The target is the bacterial addiction module toxin RelE: MRAVFIESSEFTEWVRDYLPDESYAALQRELMADPEKGTPMPGCGGLRKVRTPDPRRGKGKRGGARVIYLHVPDVNQFFLLDVFGKDEKDDLSPQEKRILATLADQLKRRARSTAPRRKGGRSKP

The starting nanobody, numbered sequentially along its chain: QLQLVESGGGLVQAGGSMRLSCAASRNFRDLKVGWHRQAPGKQRELVAKIIGDKTSYADSVKGRFTISRDNTKNTVYLQMNSLKVEDTAVYYCAAYPVGMLNSYWGQGTQVTVSS

Modelled complex:
Amino acid sequence: MRAVFIESSEFTEWVRDYLPDESYAALQRELMADPEKGTPMPGCGGLRKVRTPDPRRGKGKRGGARVIYLHVPDVNQFFLLDVFGKDEKDDLSPQEKRILATLADQLKRRARSTAPRRKGGRSKP
Amino acid sequence: QLQLVESGGGLVQAGGSMRLSCAASRNFRDLKVGWHRQAPGKQRELVAKIIGDKTSYADSVKGRFTISRDNTKNTVYLQMNSLKVEDTAVYYCAAYPVGMLNSYWGQGTQVTVSS
């Protein structure tokens, strides 16, 4: 089944501040090859965080953006939910984790209810 | 919950200056914050945004607008200089807590630039 990438409004608004087009395309290819590449966010309903290089911080240096995503395996959909830099995210409280877990469950249900049923109509990555 | 209140709008002559404020109901150290504007009949557009010490601007306002924050007052500012008639719009403050998948918006403040 082909992968589908769906951006949240926040991700769309902010992604260009962290990821040039080439880096974003590379991230999508990496997630398609290994959907579990990101580190699980404990207690957050299956959300994962993955690091990517940030070319605007300089060539040859590690650093860069973090992307929060959810992969729904049975429909092979990726929700790209947030993008941010090192040290821009505080630790989550247990209550905040429960809120995120609820949102993740809602995204899973939405993905399964809206997944296309026809095959062969979608050839573009 | 997070509440945002914009203030500082009003009437100003072209070439003038104005500062907008966006006061948050809680600490926003980990917030992405943006100023958006919407002129009548136009789509809402982002004009400036800030996270930590990083800022970004729309091309139409670069060199004229400055976004800044005061964490002790939980307030983000938009300093608008060299105002033009085309800057006339309702200005909205929006905040996105990093990693929480939510957005919060103020009610907006009118800025009117007269010739």

Each verdict reflects how a structure prediction model sees the interface, so structures and outcomes alike are computed, not measured.

Q: What does I51K+L101V do? The binder's I51, in CDR2, rests against target W14 and E88, while its L101, in CDR3, meets the target leucines L81, L100 and L103.

A: The pair is expected to reduce affinity. The binder shifts, and K51 lies against target W14 and Y18, pairs with D82 and hydrogen-bonds to the V83 backbone, a bond that binder K32 loses. V101 reaches only target L103. The new lysine may compete with K32, though either swap could be responsible.

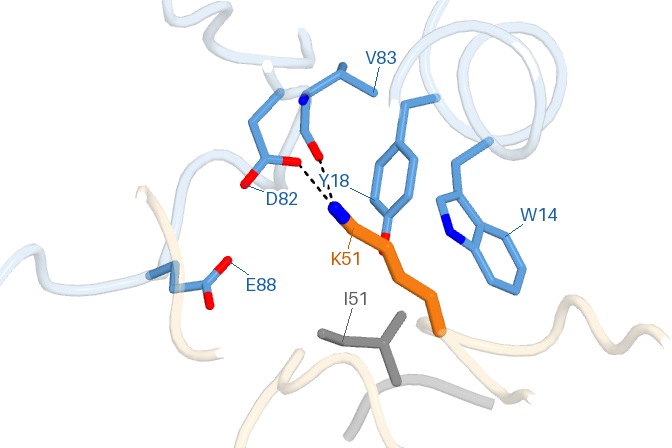
I51K beside target W14, Y18, D82 and E88, with the old side chain gray, the new one orange and target residues blue. The close-ups each come from a single predicted structure, whose polar contacts are dashed; a bond that most other predictions lack is treated as absent in the text.

Q: How about I51N+Y96R? Along with the isoleucine on target W14 and E88, this replaces a CDR3 tyrosine that leans on target E10 and E13 and hydrogen-bonds to the latter.

A: This variant is a poorer predicted binder than the start. In a shifted pose, N51 touches target W14 and hydrogen-bonds to Y18, and R96 forms a salt bridge with target D82. Binder K32 loses its bridge to target E10. The new polar contacts may not repay the cost of shedding water.

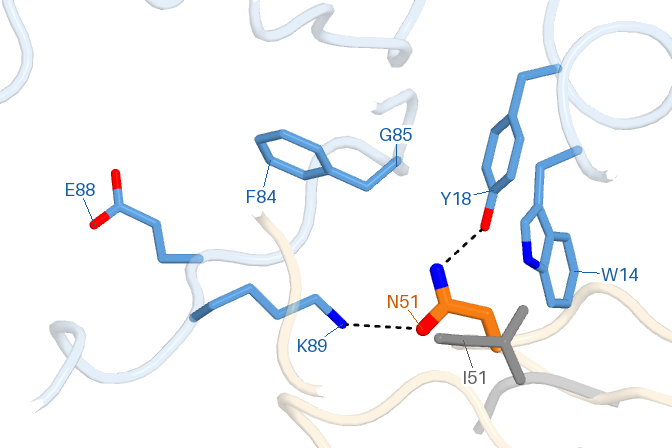
I51N among target W14, Y18, F84 and E88.

Q: The binder's V98, in CDR3, sits against target F84 and K89. What happens with V98E?

A: The swap is predicted to be very harmful. E98 still meets target F84 but loses K89, and the salt bridge from binder K54 to target E88 disappears. With target D82 and E88 nearby, the likely problem is a negative charge in already acidic surroundings.

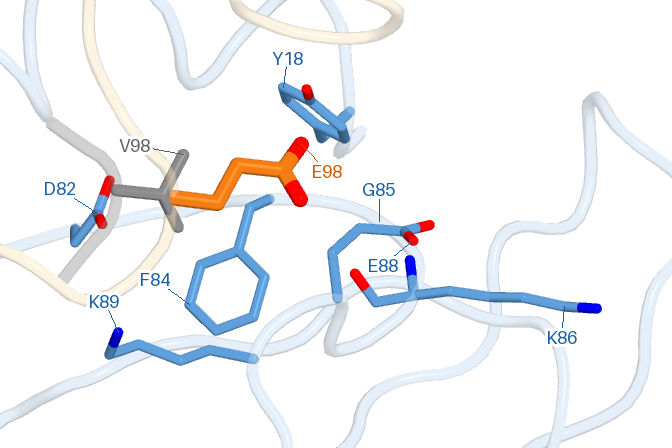
V98E with target D82, F84, E88 and K89.

Q: What if I51H alone replaces the isoleucine lying on target W14 and E88?

A: Predicted affinity falls. H51 touches target W14, F84 and E88 and forms hydrogen bonds with Y18 and E88, but the binder moves and its K54 no longer pairs with target E88. All three polar replacements here come with a shifted pose, suggesting that isoleucine seats the binder better against the tryptophan.

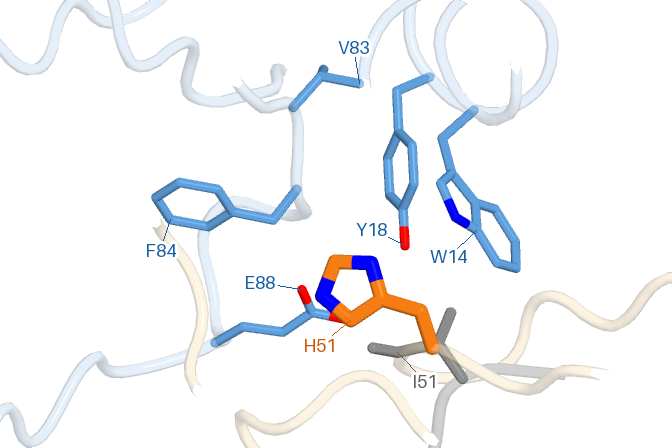
I51H next to target W14, Y18, F84 and E88.

Q: Next door in CDR2, binder I50 only grazes target W14. How does I50Y fare?

A: It makes a poorer predicted binder. The tyrosine has just as little contact, while the links from binder K54 to target E88 and from binder Y96 to target E13, a salt bridge and a hydrogen bond, are lost. The effect is probably indirect, perhaps from fitting a larger ring into the nanobody's own fold.

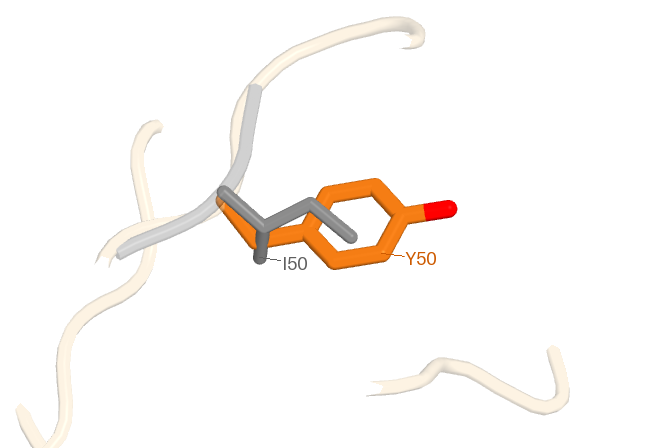
I50Y, with no target residue close enough to be drawn.

Q: And V33T+I50L? Binder V33, in CDR1, and I50 each make only glancing contact with target W14.

A: These swaps are predicted to be harmful, so the start remains the working design. Both new residues stay at the margin, and binder K54 again loses target E88. The contacts explain little, though altered packing within the nanobody is possible.

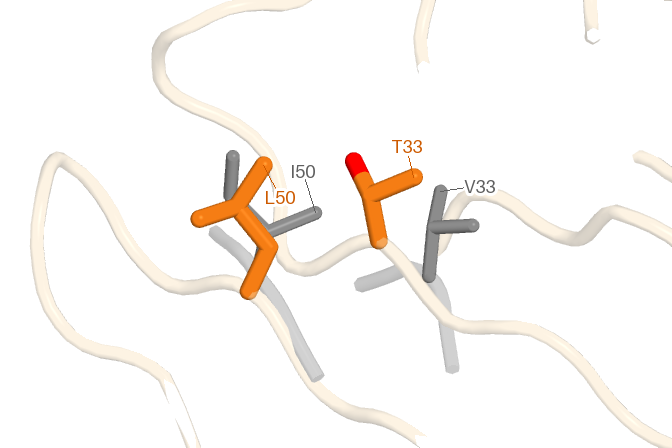
V33T+I50L, with no target residue near enough to show.

Q: What comes of Y96L+L101A? Binder Y96 lies along target E10 and E13, and binder L101 spans target L81, L100 and L103.

A: The pair is expected to enhance affinity, and it becomes the working design. L96 keeps only target E10, and A101 only target L81. Elsewhere, binder R26 pairs with target E96, binder V98 reaches target E88 and binder M100 reaches target L92, although the salt bridges to target E10 and E88 go. Smaller side chains may let CDR3 settle more comfortably, but neither swap can be credited alone.

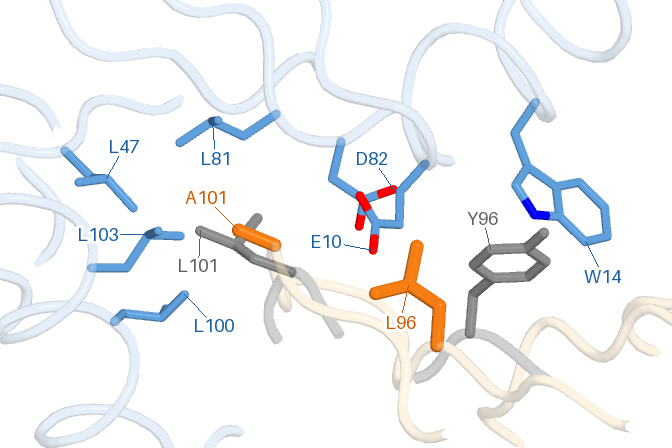
Y96L+L101A with target E10, L81, D82, L100 and L103.

Q: In the working design, I51 rests on target W14, and M100 nestles among target L92, E96, I99 and L100. What does I51L+M100D do?

A: It is expected to reduce affinity sharply. No reliable binding arrangement emerges, so there are no new contacts to read. Putting a short, charged aspartate into a largely hydrophobic patch beside a glutamate is the likelier cause, though I51L may contribute.

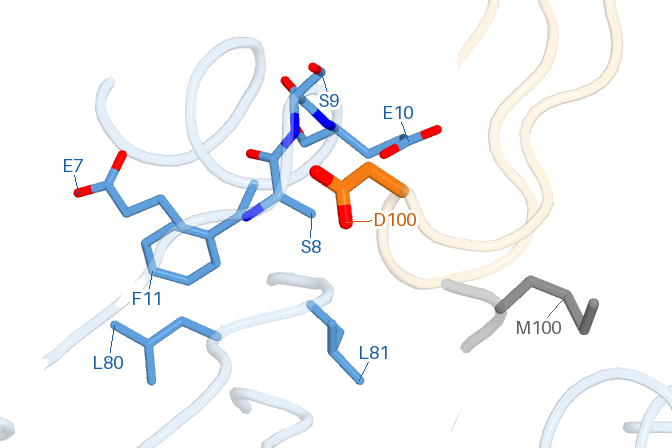
M100D laid onto the earlier design's pose, near target S8, E10, F11 and L81.

Q: Binder S103, in CDR3, touches target E10 and hydrogen-bonds to it through both backbone and side chain. What about S103K?

A: The swap is predicted to be harmless but no help, and it is not kept. K103 forms a salt bridge with target E13 in place of the E10 contacts, while binder M100 and A101 lose touch with target L92 and L81, respectively. Gains and losses plausibly cancel.

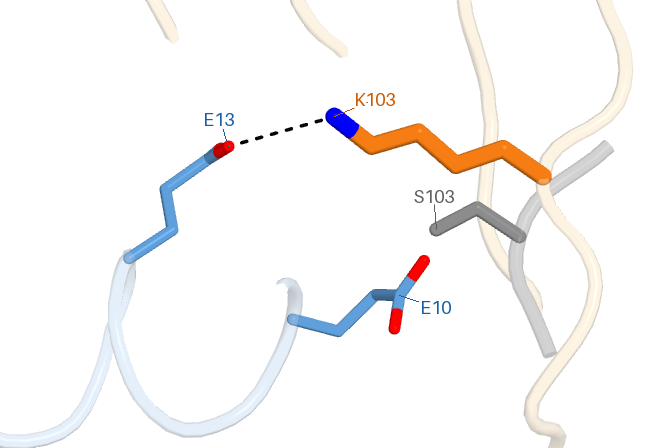
S103K beside target E10 and E13.

Q: How does K32R+S56L fare? Binder K32, in CDR1, lies against target W14 and Y18, pairs with D82 and hydrogen-bonds to the V83 backbone. Binder S56, in CDR2, just brushes target D17.

A: The result is a far poorer predicted binder. R32 keeps the lysine's partners except target Y18, and L56 stays peripheral. New salt bridges form from CDR1, but packing against target E13, L81 and L92 is lost. The broader arginine may fit this site badly, although the leucine's share is unknown.

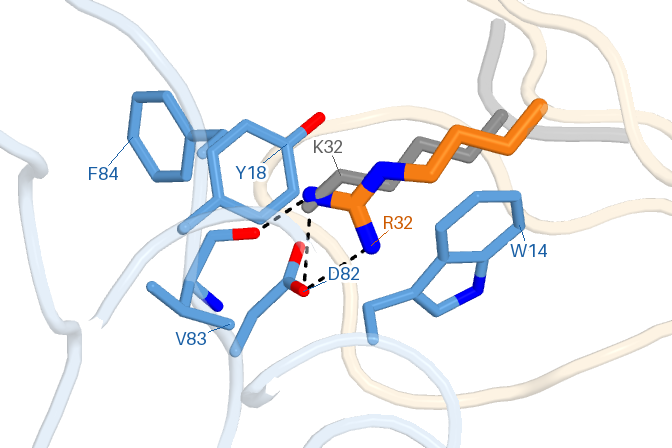
K32R among target W14, Y18, D82 and V83.

Q: What happens with D30Y+G99Y? Binder D30, in CDR1, skims target K89, and the backbone of binder G99 hydrogen-bonds to target D82.

A: Predicted affinity drops steeply. Yet Y30 meets target E88, and Y99 keeps the backbone bond while reaching target I68, F84, D90 and L92. Its neighbors V98 and M100 lose target K89 and I99, respectively. The loop may need glycine's small size or backbone freedom, but the pair does not isolate that effect.

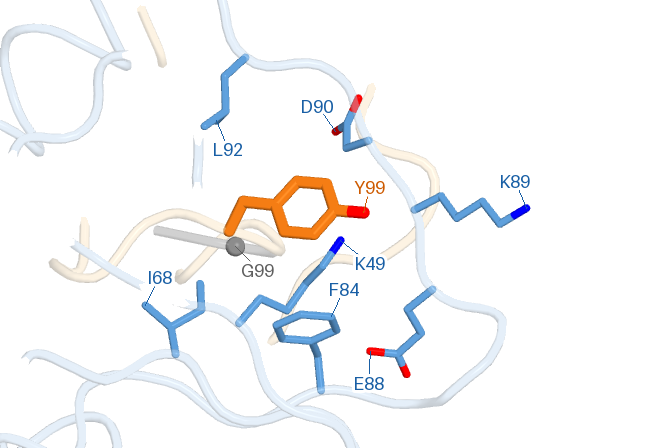
G99Y with target I68, F84, D90 and L92.

Q: Binder A101 touches target L81, while binder N102 hardly reaches target E10 and L103. What does A101N+N102L bring?

A: Together they are predicted to be very harmful. N101 hydrogen-bonds to target S8 and contacts L81 and L103, while L102 only grazes target E10. The contacts do not explain so large a loss, though a polar amide among leucines may be costly.

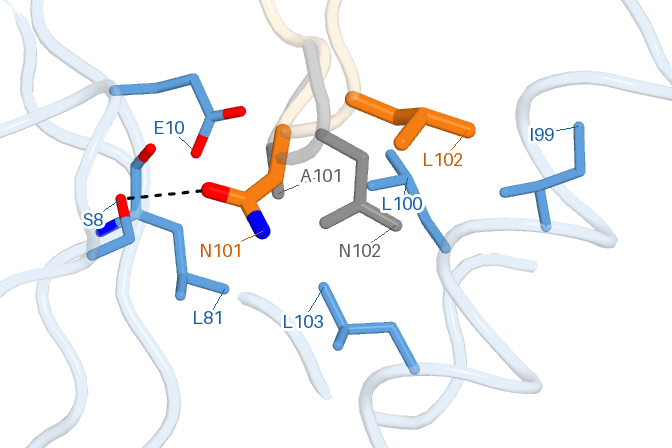
A101N+N102L near target S8, E10, L81 and L103.

Q: What about P97K, at a CDR3 proline that has only faint contact with target D82 and E96?

A: Predicted affinity is about the same, and the proline stays. K97 hydrogen-bonds to the backbone of target D91 and forms a salt bridge with target E96, but binder R26 loses its own bridge to that glutamate. This looks like one positive partner replacing another.

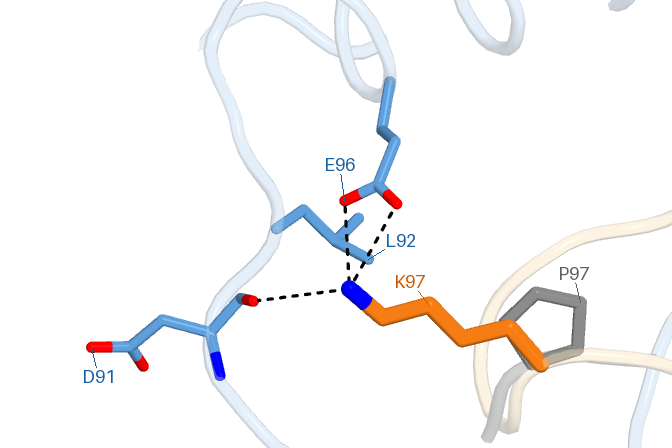
P97K beside target D91, L92 and E96.

Q: How does F28I+V98S fare? Binder F28, in CDR1, has no lasting contact with the target, while binder V98 now lies against target F84, E88, K89 and D90.

A: This variant is a better predicted binder and becomes the working design. I28 also stays off the target. S98 keeps target F84 and D90 and hydrogen-bonds to E88, while binder D30 gains contacts with target E88 and the K89 backbone. A small, neutral hydrogen-bond donor probably suits this acidic loop where glutamate does not, though F28I could contribute indirectly.

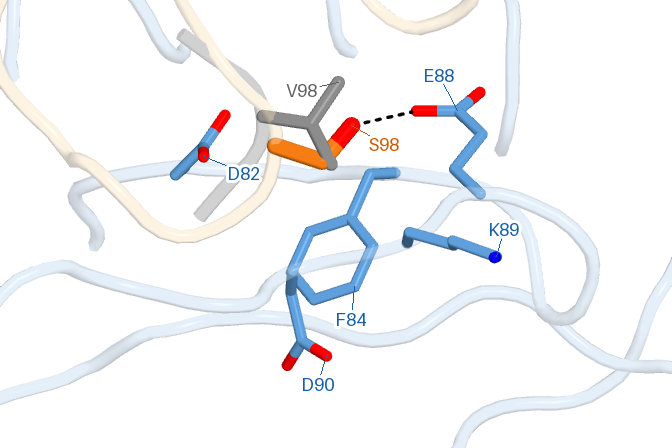
V98S among target F84, E88, K89 and D90.

Q: What if A101H replaces the alanine resting on target L81?

A: The swap is expected to reduce affinity, so alanine is retained. H101 touches target L103 instead, while binder L96 loses its packing against target D82, and binder S103 against target E10. A bulkier, more polar side chain may nudge CDR3 out of place.

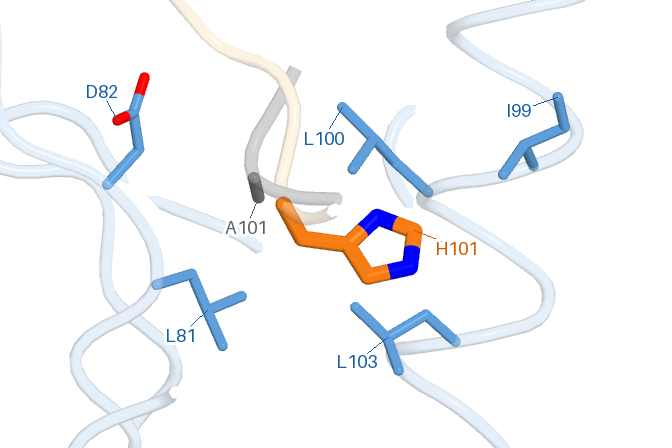
A101H with target L81, D82 and L103.

Q: Binder N102 makes only light contact with target E10. What does N102V do?

A: It is predicted to be helpful and joins the working design. V102 merely brushes target E10, L100 and L103, but the backbone of binder A101 gains a hydrogen bond to target D82, while binder S103 loses some contact with target E10. Valine branches close to the backbone and may favor a useful loop shape. Leucine here appears only alongside A101N, so the two cannot be compared directly.

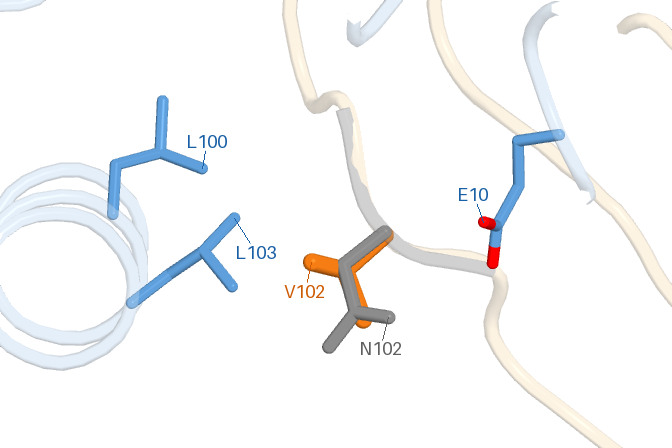
N102V near target E10, L100 and L103.

The best design overall carries F28I+Y96L+V98S+L101A+N102V and is a far better predicted binder than the start: QLQLVESGGGLVQAGGSMRLSCAASRNIRDLKVGWHRQAPGKQRELVAKIIGDKTSYADSVKGRFTISRDNTKNTVYLQMNSLKVEDTAVYYCAALPSGMAVSYWGQGTQVTVSS

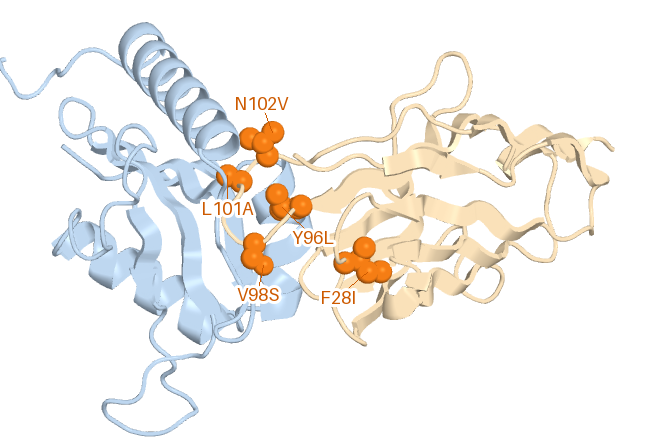
The whole final complex, with the target pale blue, the binder pale orange and side chains that differ from the start as orange spheres.

The predictions favor a binder organized around target D82. In the confidently modelled final interface, that aspartate pairs with binder K32 and accepts backbone hydrogen bonds from binder G99, M100 and A101. On one side, binder K32, K49 and I51 cover target W14, and K49 also pairs with target D17. On the other, binder M100 lies against target L92, E96 and I99, while binder R26 and Y104 also engage E96.

On the binder, the favored choices are lysine at 32, isoleucine at 50 and 51, and a compact, uncharged stretch of CDR3: leucine at 96, a small hydrogen-bond donor at 98, glycine at 99, a hydrophobic side chain at 100, alanine at 101 and valine at 102. Several of these preferences rest on paired swaps and are tentative. Single swaps argue most clearly against an acid at 98, and also against histidine at 51 or 101 and tyrosine at 50. Extra lysines at 97 or 103 bring no predicted gain. Against RelE, side chains that let the CDR3 backbone sit close to target D82 appear to matter more than added contacts.